Designing a minibinder against a Zn-ribbon OB-fold protein

The target is a Zn-ribbon domain-containing OB-fold protein from Roseobacteraceae.

Target sequence: MKRQVNLDYTLGAGWLTPWLDGLRDGKAVASTCTACDTAHFPPLRACPTCRQNTDGWRTLNGTAKVLFRTNGTDGDIAMVQFDGATNACITRADTLPEGTTRCALTTSTDDPPTPTLKAEPTP

Starting binder: QMEEYMRMAIEAINITDKEFEQMLESFREFEKSMAESEEEYKEVEKMVKKFRKEWAKAKKKRN

The two are predicted to dock like this:
């Protein structure tokens, strides 16, 4: 597959560096739009509301709700929405027990880093 | 890596049409965020259409 977009994405062309560094530290670093007062995780270069470029970074609490989970032969995928973000994140859910509804970001050891989840303790 | 997640979702045994479309829209928004030219925007839309076709095929195979 020949895609120049892949080259621009894979090394985080400088712009994604805060997000990737955050993932290595277990921090939910989100892009922000000052005009809309919104945050995005995963980060977005253009604000989905006003389409202006996002202009900052914010570290969210790192907790999230599981919107839904899928089960596949190669592993599980979940869509989660981090508290404080207006968009949703897709990532692997192999580390989450079945039936988990709340989760948190934990340190990624992948290369490149990916959002890695753990279940929130329940009382 | 987002492409890999979309392929895993297509092969998932319990994903609904609504859930697939939500994942596809998240994929589309993230990939468009990274695109810097009209050609790259068009490639994202082509990938979205490709994943919809693959999803339709996968549903038939399950049934």
């Amino acid at each position: 597959m020949k895609r120049q977009v892949n080259l621009d994405y894979t090394l985080g062309a400088g712009w994604l560096t805060p997000w990737l560094d955050g993932l290595r530290d277990g921090k939910a670093v989100a892009s922000t739009c000052t005009a809309c007062d919104t945050a995005h995780f995963p980060p977005l270069r253009a604000c989905p509301t006003c389409r202006q470029n996002t202009d900052g970074w914010r570290t969210l609490n790192g907790t999230a709700k599981v919107l839904f989970r899928t089960n596949g032969t190669d592993g599980d995928i979940a869509m989660v929405q981090f508290d404080g973000a207006t968009n949703a994140c897709i990532t692997r859910a192999d580390t989450l027990p079945e039936g988990t509804t709340r989760c948190a970001l934990t340190t990624s050891t992948d290369d490149p880093p990916t959002p890695t989840l753990k279940a929130e303790p329940t009382p | 890596q987002m492409e890999e997640y979309m392929r895993m979702a297509i092969e998932a045994i319990n994903i609904t049409d609504k859930e697939f479309e939500q994942m596809l829209e998240s994929f589309r928004e993230f990939e468009k965020s990274m695109a810097e030219s009209e050609e790259e925007y068009k490639e994202v839309e082509k990938m979205v259409k490709k994943f919809r076709k693959e999803w339709a095929k996968a549903k038939k195979k399950r049934n």

Every structure and binding outcome described here was inferred by computation, and none was measured.

1. The first round made the swaps I13→V/E19→L/M23→L/E36→R. Binder I13 had grazed target N71, E19 had rested on target F68, M23 had lain against target F68, M79 and I90, and E36 had formed a salt bridge with target R45. The variant was less likely to bind, by the model, and had no reliable docked position. Arginine facing arginine could have turned an attraction into a repulsion, but the swaps could not be judged separately.

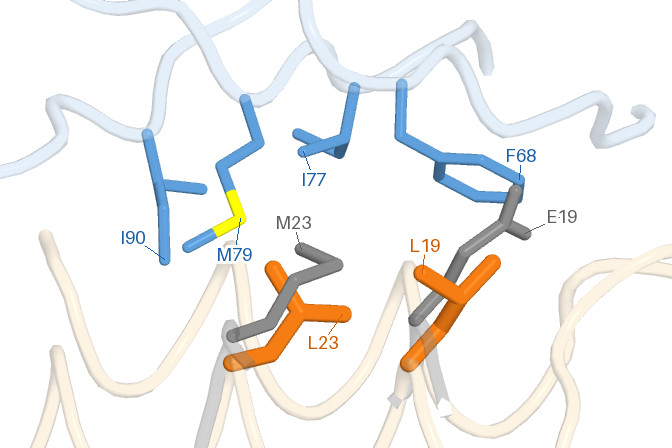
M23→L and E19→L near target F68, I77, M79 and I90, with old side chains gray, new ones orange and target residues blue. Throughout, dashed lines are the polar contacts of just the one model drawn; a bond that most other predictions lack is treated as absent in the text.

2. Next came Q1→F/Y5→V/V44→W/M47→E. Binder Q1 had touched target T114, and Y5, in the first helix, had spread across target I77, I90, T91 and R92. V44 and M47, in the binder's third helix, had no lasting contacts. This design ranked lower. The new F1 reached target T91, T114 and P115, but V5 kept only I77 and I90, and binder M23 lost target M79. Valine was probably too short to cover the surface that the tyrosine ring had occupied.

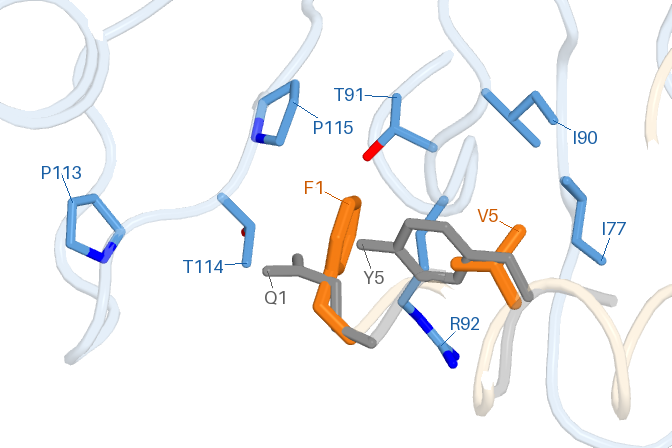
Y5→V and Q1→F beside target I77, I90, T91, R92, T114 and P115.

3. Y5→L/M23→K changed two binder residues that shared target I90, with Y5 also covering target I77, T91 and R92, and M23 target F68 and M79. The pair was predicted to be very harmful, and the model could not place the binder with confidence. Lysine would have brought a charge into a greasy patch, while leucine lacked the breadth of a ring. Either could have been costly.

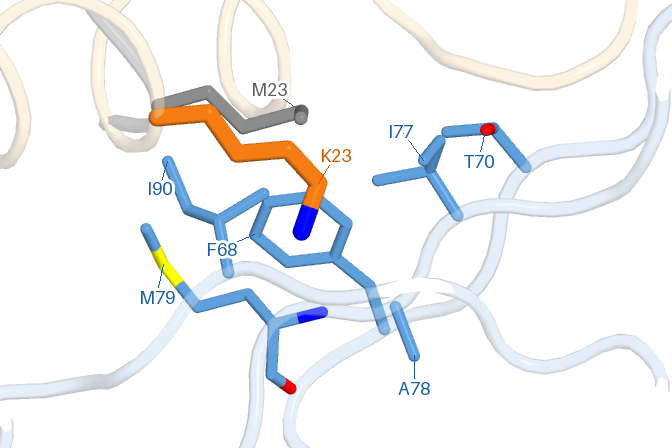
M23→K laid onto the incumbent's pose, near target F68, I77, M79 and I90.

4. In M8→Q/A12→D/E31→V/E40→Y, the main interface residues were binder M8, against target G75, I77 and R92, and A12, against target T70. E31 and E40 had only brushed target Y9 and V5, respectively. The variant underperformed in silico and yielded no dependable complex. Making two nonpolar contact residues polar, one of them acidic and in the neighborhood of target D74, was a plausible cause.

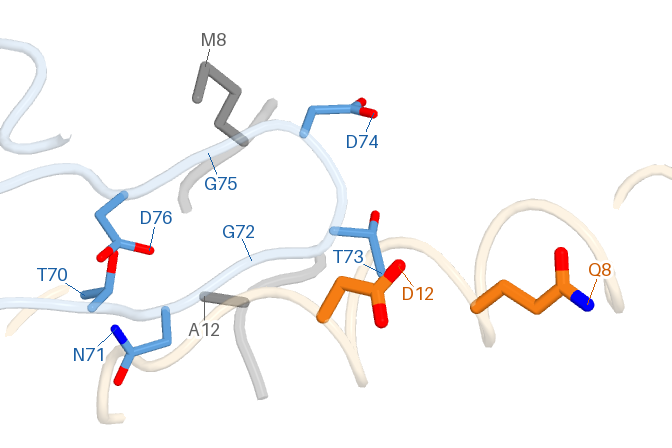
M8→Q and A12→D laid onto the incumbent's pose, along the target stretch from T70 to D76.

5. This round tried A12→S/N14→L/S33→W/M47→W. Binder A12 and N14 had both touched target T70, and N14 had hydrogen-bonded to target N71, including its backbone. S33 had nestled against target L44 and R45, with hydrogen bonds to the latter, while M47 stood clear. Predicted binding was far worse, and the binder's placement became uncertain. Leucine could not have made the asparagine's side-chain hydrogen bonds, and tryptophan may have been too large for the serine's place.

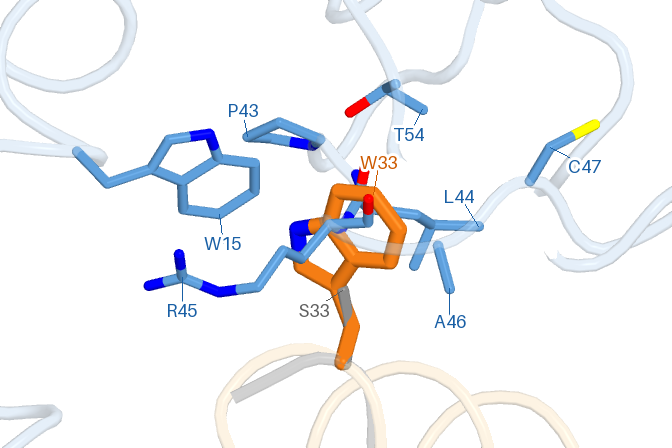
S33→W laid onto the incumbent's pose, near target W15, L44, R45 and A46.

6. K32→I/E40→Q involved binder K32, which had no persistent partner, and E40, which had skimmed target V5. The swaps were predicted to be harmless but brought no gain, so the starting design remained the incumbent. I32 stayed free, Q40 skimmed target Y9, and binder Q1 let go of target T114. These peripheral contacts seemed to matter little.

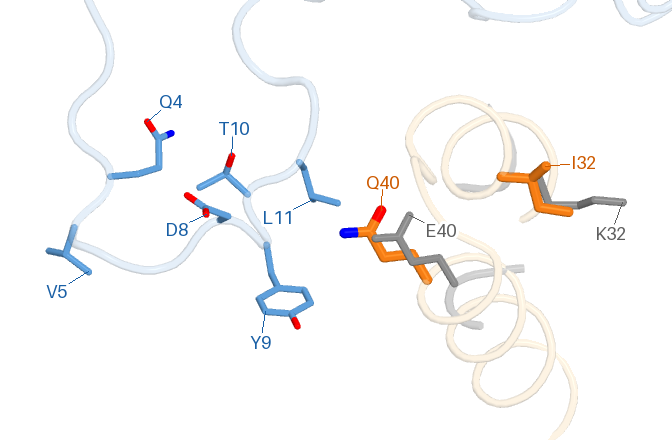
E40→Q and K32→I, shown with target V5, D8, Y9 and L11.

7. The swaps were M23→W/S33→E/A35→M/E36→D. Binder M23 had occupied the target's F68, M79 and I90 patch, S33 and E36 had both held target R45, and A35 had just reached target Y9. The design ranked far lower, with no trustworthy arrangement of the two chains. Tryptophan may have overfilled the patch, and the other changes could have disturbed the polar contacts around target R45.

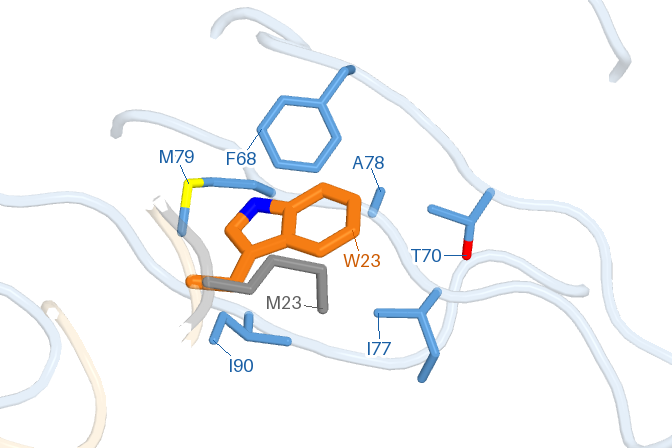
M23→W laid onto the incumbent's pose, among target F68, I77, M79 and I90.

8. E19→Q/S26→V/E29→Q/K61→A fell mostly on the binder's second helix. E19 had leaned on target F68, S26 had touched target I90 and hydrogen-bonded to the backbone of target A88, and E29 had paired with target R51. K61 was away from the interface. The variant was predicted to bind better and became the incumbent. Q19 kept target F68, V26 fitted against target M79, A88 and I90, and Q29 traded the salt bridge for contact with target L44. Extending the hydrophobic face with valine probably outweighed the lost polar interactions, although no variant tested that swap alone.

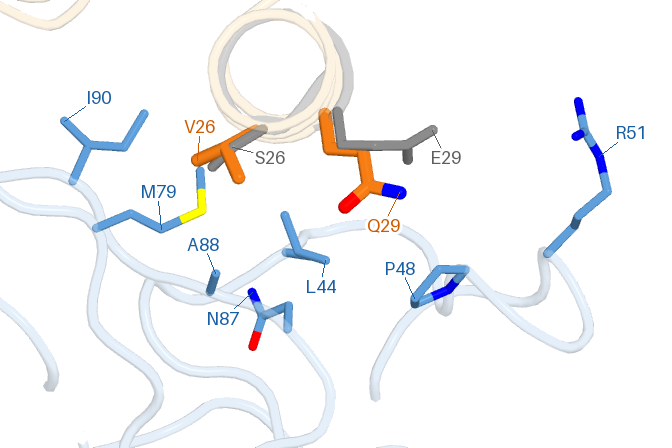
S26→V and E29→Q with target L44, R51, M79, A88 and I90.

9. On the new incumbent came E4→Q/A12→I/M23→Q/F30→H. Binder E4 had lightly touched target R92, and A12 target T70 and N71. M23 had sat among target F68, I77, M79 and I90, and F30 against target W19 and P42. The ranking hardly moved, and the incumbent stayed. The binder, however, docked differently. I12 met target L67, Q23 met target A88 and I90, and H30 touched target T114 and hydrogen-bonded to the backbone of target P112, while Q4 was free. The tie therefore did not show that the original site tolerated polar residues at binder positions 23 and 30.

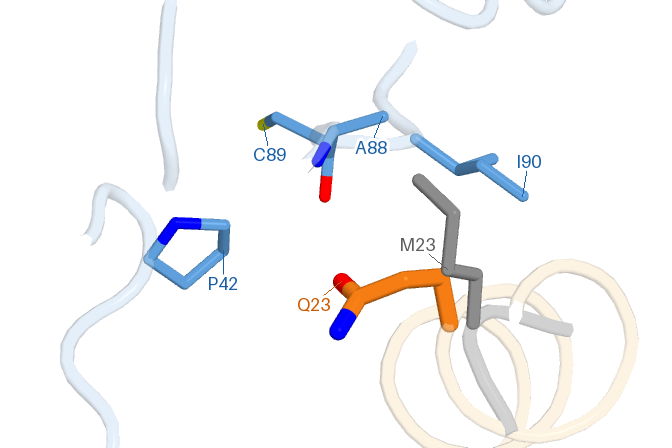
M23→Q near target P42, A88, C89 and I90, with the old binder laid onto the new pose.

10. K18→E/F30→Y reversed a charge that had no regular partner and added a hydroxyl to the binder ring lying on target W19 and P42. Predicted binding was essentially unchanged, and neither swap was kept. E18 remained free, and Y30 held target P42 but not W19. Elsewhere gains and losses seemed to cancel: binder E36 regained its salt bridge with target R45, for instance, while Y5 lost target I77.

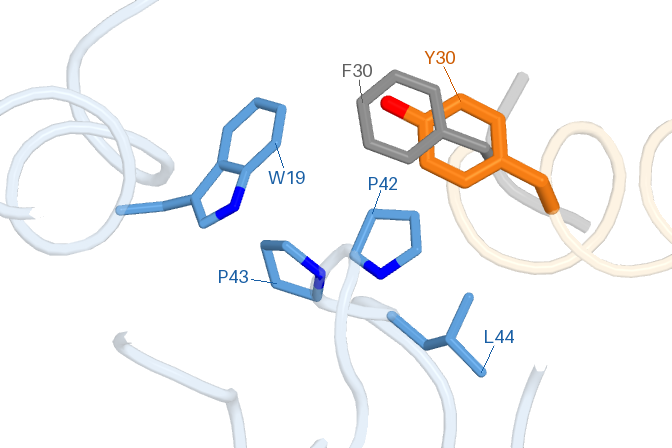
F30→Y beside target W19, P42, P43 and L44.

11. The next set was I13→V/I15→K/Q22→K/F30→A. Binder I13 had been at the edge of target N71, I15 on target T70, Q22 on target M79, and F30 on target W19 and P42. By the model, this variant was less likely to bind. V13 made a backbone hydrogen bond with target N71, K15 kept target T70, and K22 reached target F68 as well as M79. A30, though, managed only a glancing contact with target L44. Losing the aromatic ring was the likeliest cost, since the other swapped positions kept their partners.

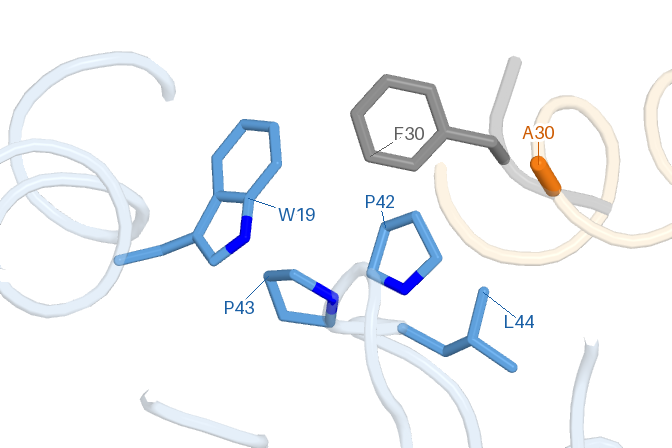
F30→A, shown with target W19, P42, P43 and L44.

12. I13→G/I15→T/M23→L/F30→Y revisited the binder's first connecting loop and second helix. I13 had grazed target N71 and I15 had touched target T70, while M23 had covered target F68, I77, M79 and I90, and F30 target W19 and P42. The variant outperformed the incumbent in silico and replaced it. G13 and T15 kept the same partners, L23 held target F68, M79 and I90, and Y30 lay on target P42 and L44. Binder A12 and N14 settled against target N71 and M8 reached target D74, although S33 lost its hydrogen bonds to target R45. Smaller loop residues may have let the binder sit closer. F30→Y had been part of a tie in round 10 and M23→L part of a loss in round 1, so neither could be credited alone.

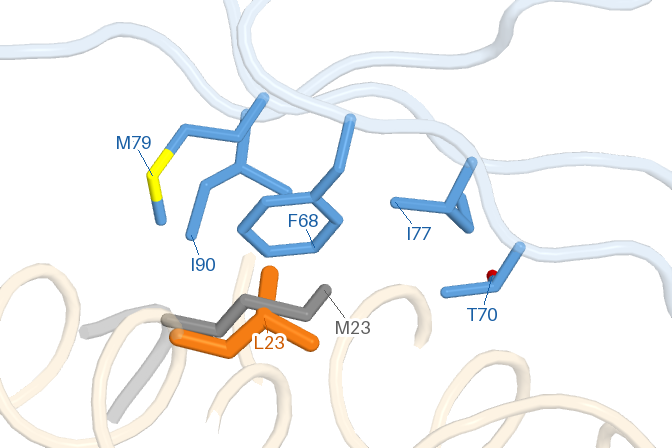
M23→L among target F68, T70, I77, M79 and I90.

13. Of the binder residues in E3→R/A9→K/V44→N/M47→I, only A9 had touched the target, lightly, at T70 and I77. The model rated the variant much less likely to bind. K9 pressed against both target residues and hydrogen-bonded to T70 and the backbone of I77, while binder A12 lost target N71. The other new residues stayed clear. The added contacts did not explain the drop. Lysine may have been costly to bury there, or the swaps in the third helix may have weakened the binder's own fold.

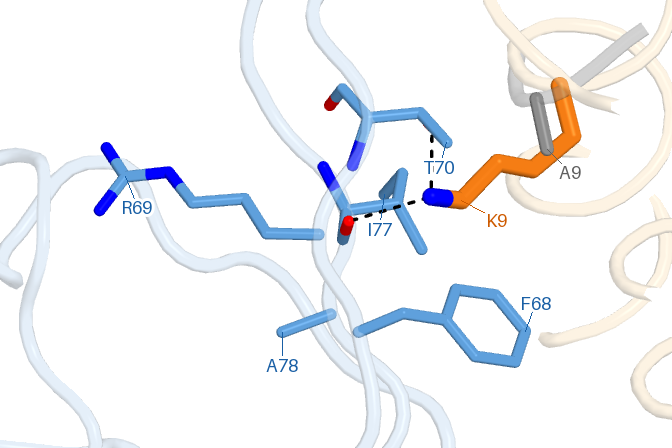
A9→K next to target F68, R69, T70, I77 and A78.

14. Y5→W/E31→D/E40→R/E43→Q enlarged the binder ring that covered target I77, I90, T91 and R92, and changed three glutamates with no stable partners. The set was predicted to be harmful. W5 kept all the tyrosine's contacts and added target T114, while the other new residues remained off the target. The contacts gave no clear reason. Tryptophan may have fitted less comfortably, or aspartate, a poor helix former, may have unsettled the binder's second helix.

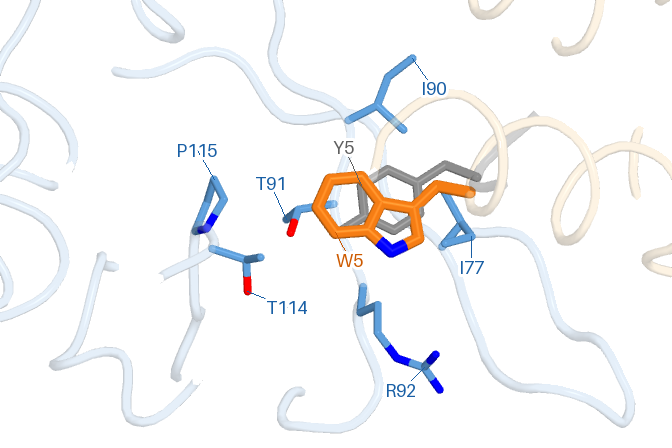
Y5→W against target I77, I90, T91, R92 and T114.

15. With E3→H/K32→P, the round replaced binder E3, which had no steady partner, and K32, which had brushed target R51. The design ranked lower. Neither new residue engaged the target, but binder V26 lost target A88, M34 lost target L44, and S33 lost its backbone-to-backbone hydrogen bond with target A46. Proline lacks the amide hydrogen that a helix needs, so it probably distorted the end of the second helix and displaced its neighbors.

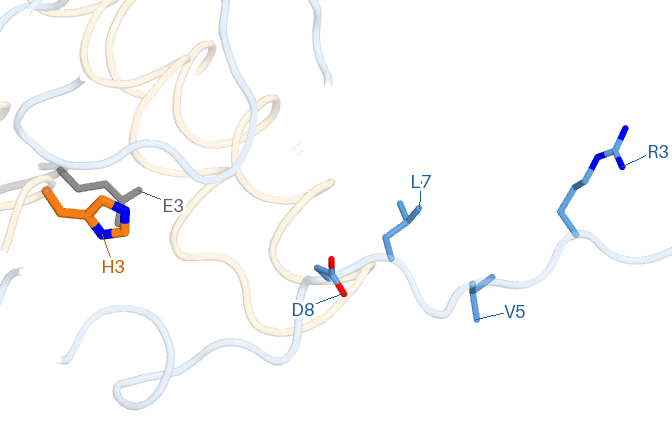
E3→H, shown with target R3, V5, L7 and D8.

16. E31→R/S33→D/A35→M/E40→S included one interface residue, binder S33, which had touched target L44 and hydrogen-bonded to the backbone of target A46. The variant was predicted to bind worse. D33 touched target L44 and R45 and hydrogen-bonded to the backbone of R45 and A46, while the other new residues stayed free. However, binder Q29 lost target P48, and M34 lost target L44 and R45. Accommodating the aspartate may have pulled these neighbors off the target loop.

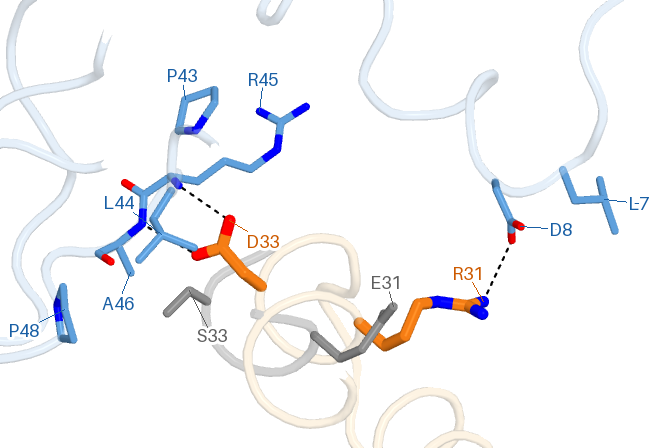
S33→D and E31→R, shown with target L7, D8, L44, R45, A46 and P48.

17. M2→L/K46→R made two conservative changes, at binder M2, which had skimmed target I90, and K46, which had no consistent contact. The result was level with the incumbent in silico, and the swaps were not carried forward. L2 sat more firmly on target I90, and R46 stayed free. A little more packing at this edge apparently added nothing useful.

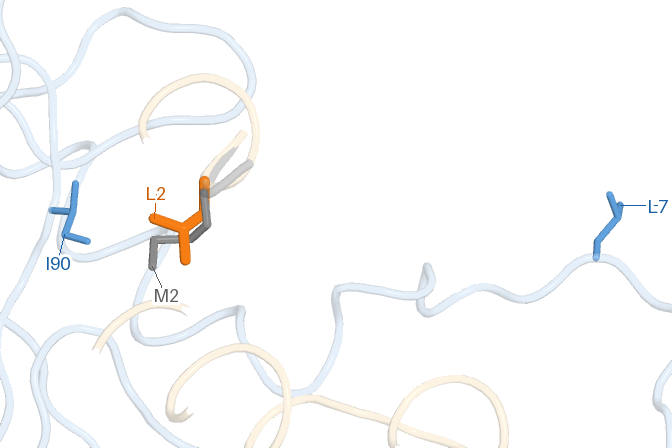
M2→L with target L7 and I90.

18. M2→W/S33→Y introduced aromatic rings where binder M2 had grazed target I90 and S33 had lain by target L44, hydrogen-bonded to A46. This variant underperformed in silico. W2 reached target P42 and I90, and Y33 spread over target L44, A46, C47 and P48, with backbone hydrogen bonds to R45 and A46. Binder Q29 lost target P48. The larger footprint did not account for the result, but every replacement for S33 had been bigger than serine and had appeared in a lower-ranked design, suggesting limited room there.

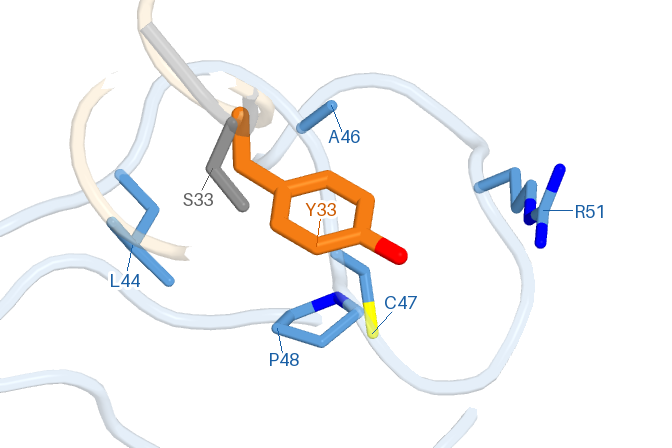
S33→Y against target L44, A46, C47, P48 and R51.

19. Q1→S/E4→F altered the binder's N-terminus, where Q1 had faintly touched target T114 and E4 had no lasting contact. The pair was predicted to be helpful and was adopted. S1 made no steady contact, F4 just reached target R92, and binder E11 no longer sat close to the like charge of target D74. Relief of that repulsion may have helped, although it had also occurred in the much poorer variant of round 13. These small contact changes left the gain largely unexplained.

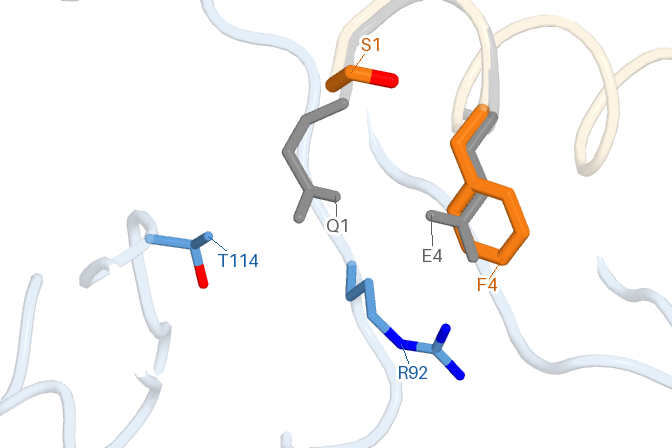
Q1→S and E4→F near target R92 and T114.

The best design was the product of round 19, which also carried the swaps from rounds 8 and 12. It ranked far higher than the start, and its interface was predicted with confidence.

Final binder: SMEFYMRMAIEAGNTTDKQFEQLLEVFRQYEKSMAESEEEYKEVEKMVKKFRKEWAKAKKARN

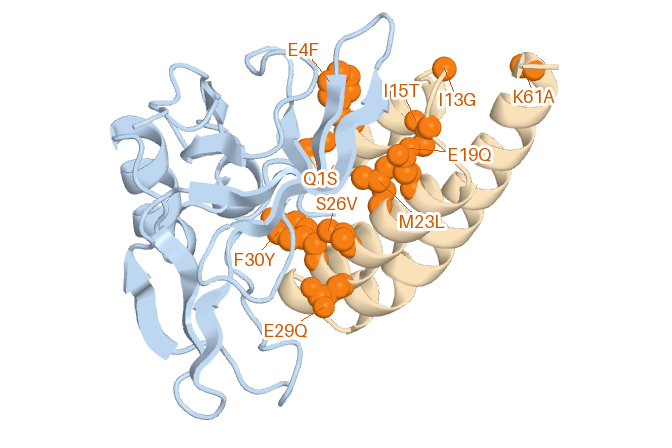
The whole final complex, with the target pale blue, the binder pale orange and the side chains that differ from the start as orange spheres.

The predictions favored a binder that covered the target's strand surface at F68, I77, M79 and I90 with nonpolar side chains of the right size. Tyrosine at binder position 5 spanned target I77, I90, T91 and R92, supported by M8, while L23 and V26 covered the adjoining patch, flanked by the neutral Q19 and Q22. Along target T70 and N71, the preferred binder loop had small residues at positions 12, 13 and 15 and a hydrogen-bonding asparagine at 14. At the target loop from P42 to P48, the model favored an aromatic ring at binder position 30, a serine at 33 close enough to bond to the backbone, methionine at 34, and glutamate at 36 to pair with target R45.

Since every variant combined swaps, the cautions are inferences. The predictions argued against replacing binder Y5, putting lysine at 9 or 23 or tryptophan at 23, shrinking the ring at 30 to alanine, enlarging S33, reversing the charge at 36, or placing proline in the second helix. Extra contacts alone did not reliably improve predicted binding.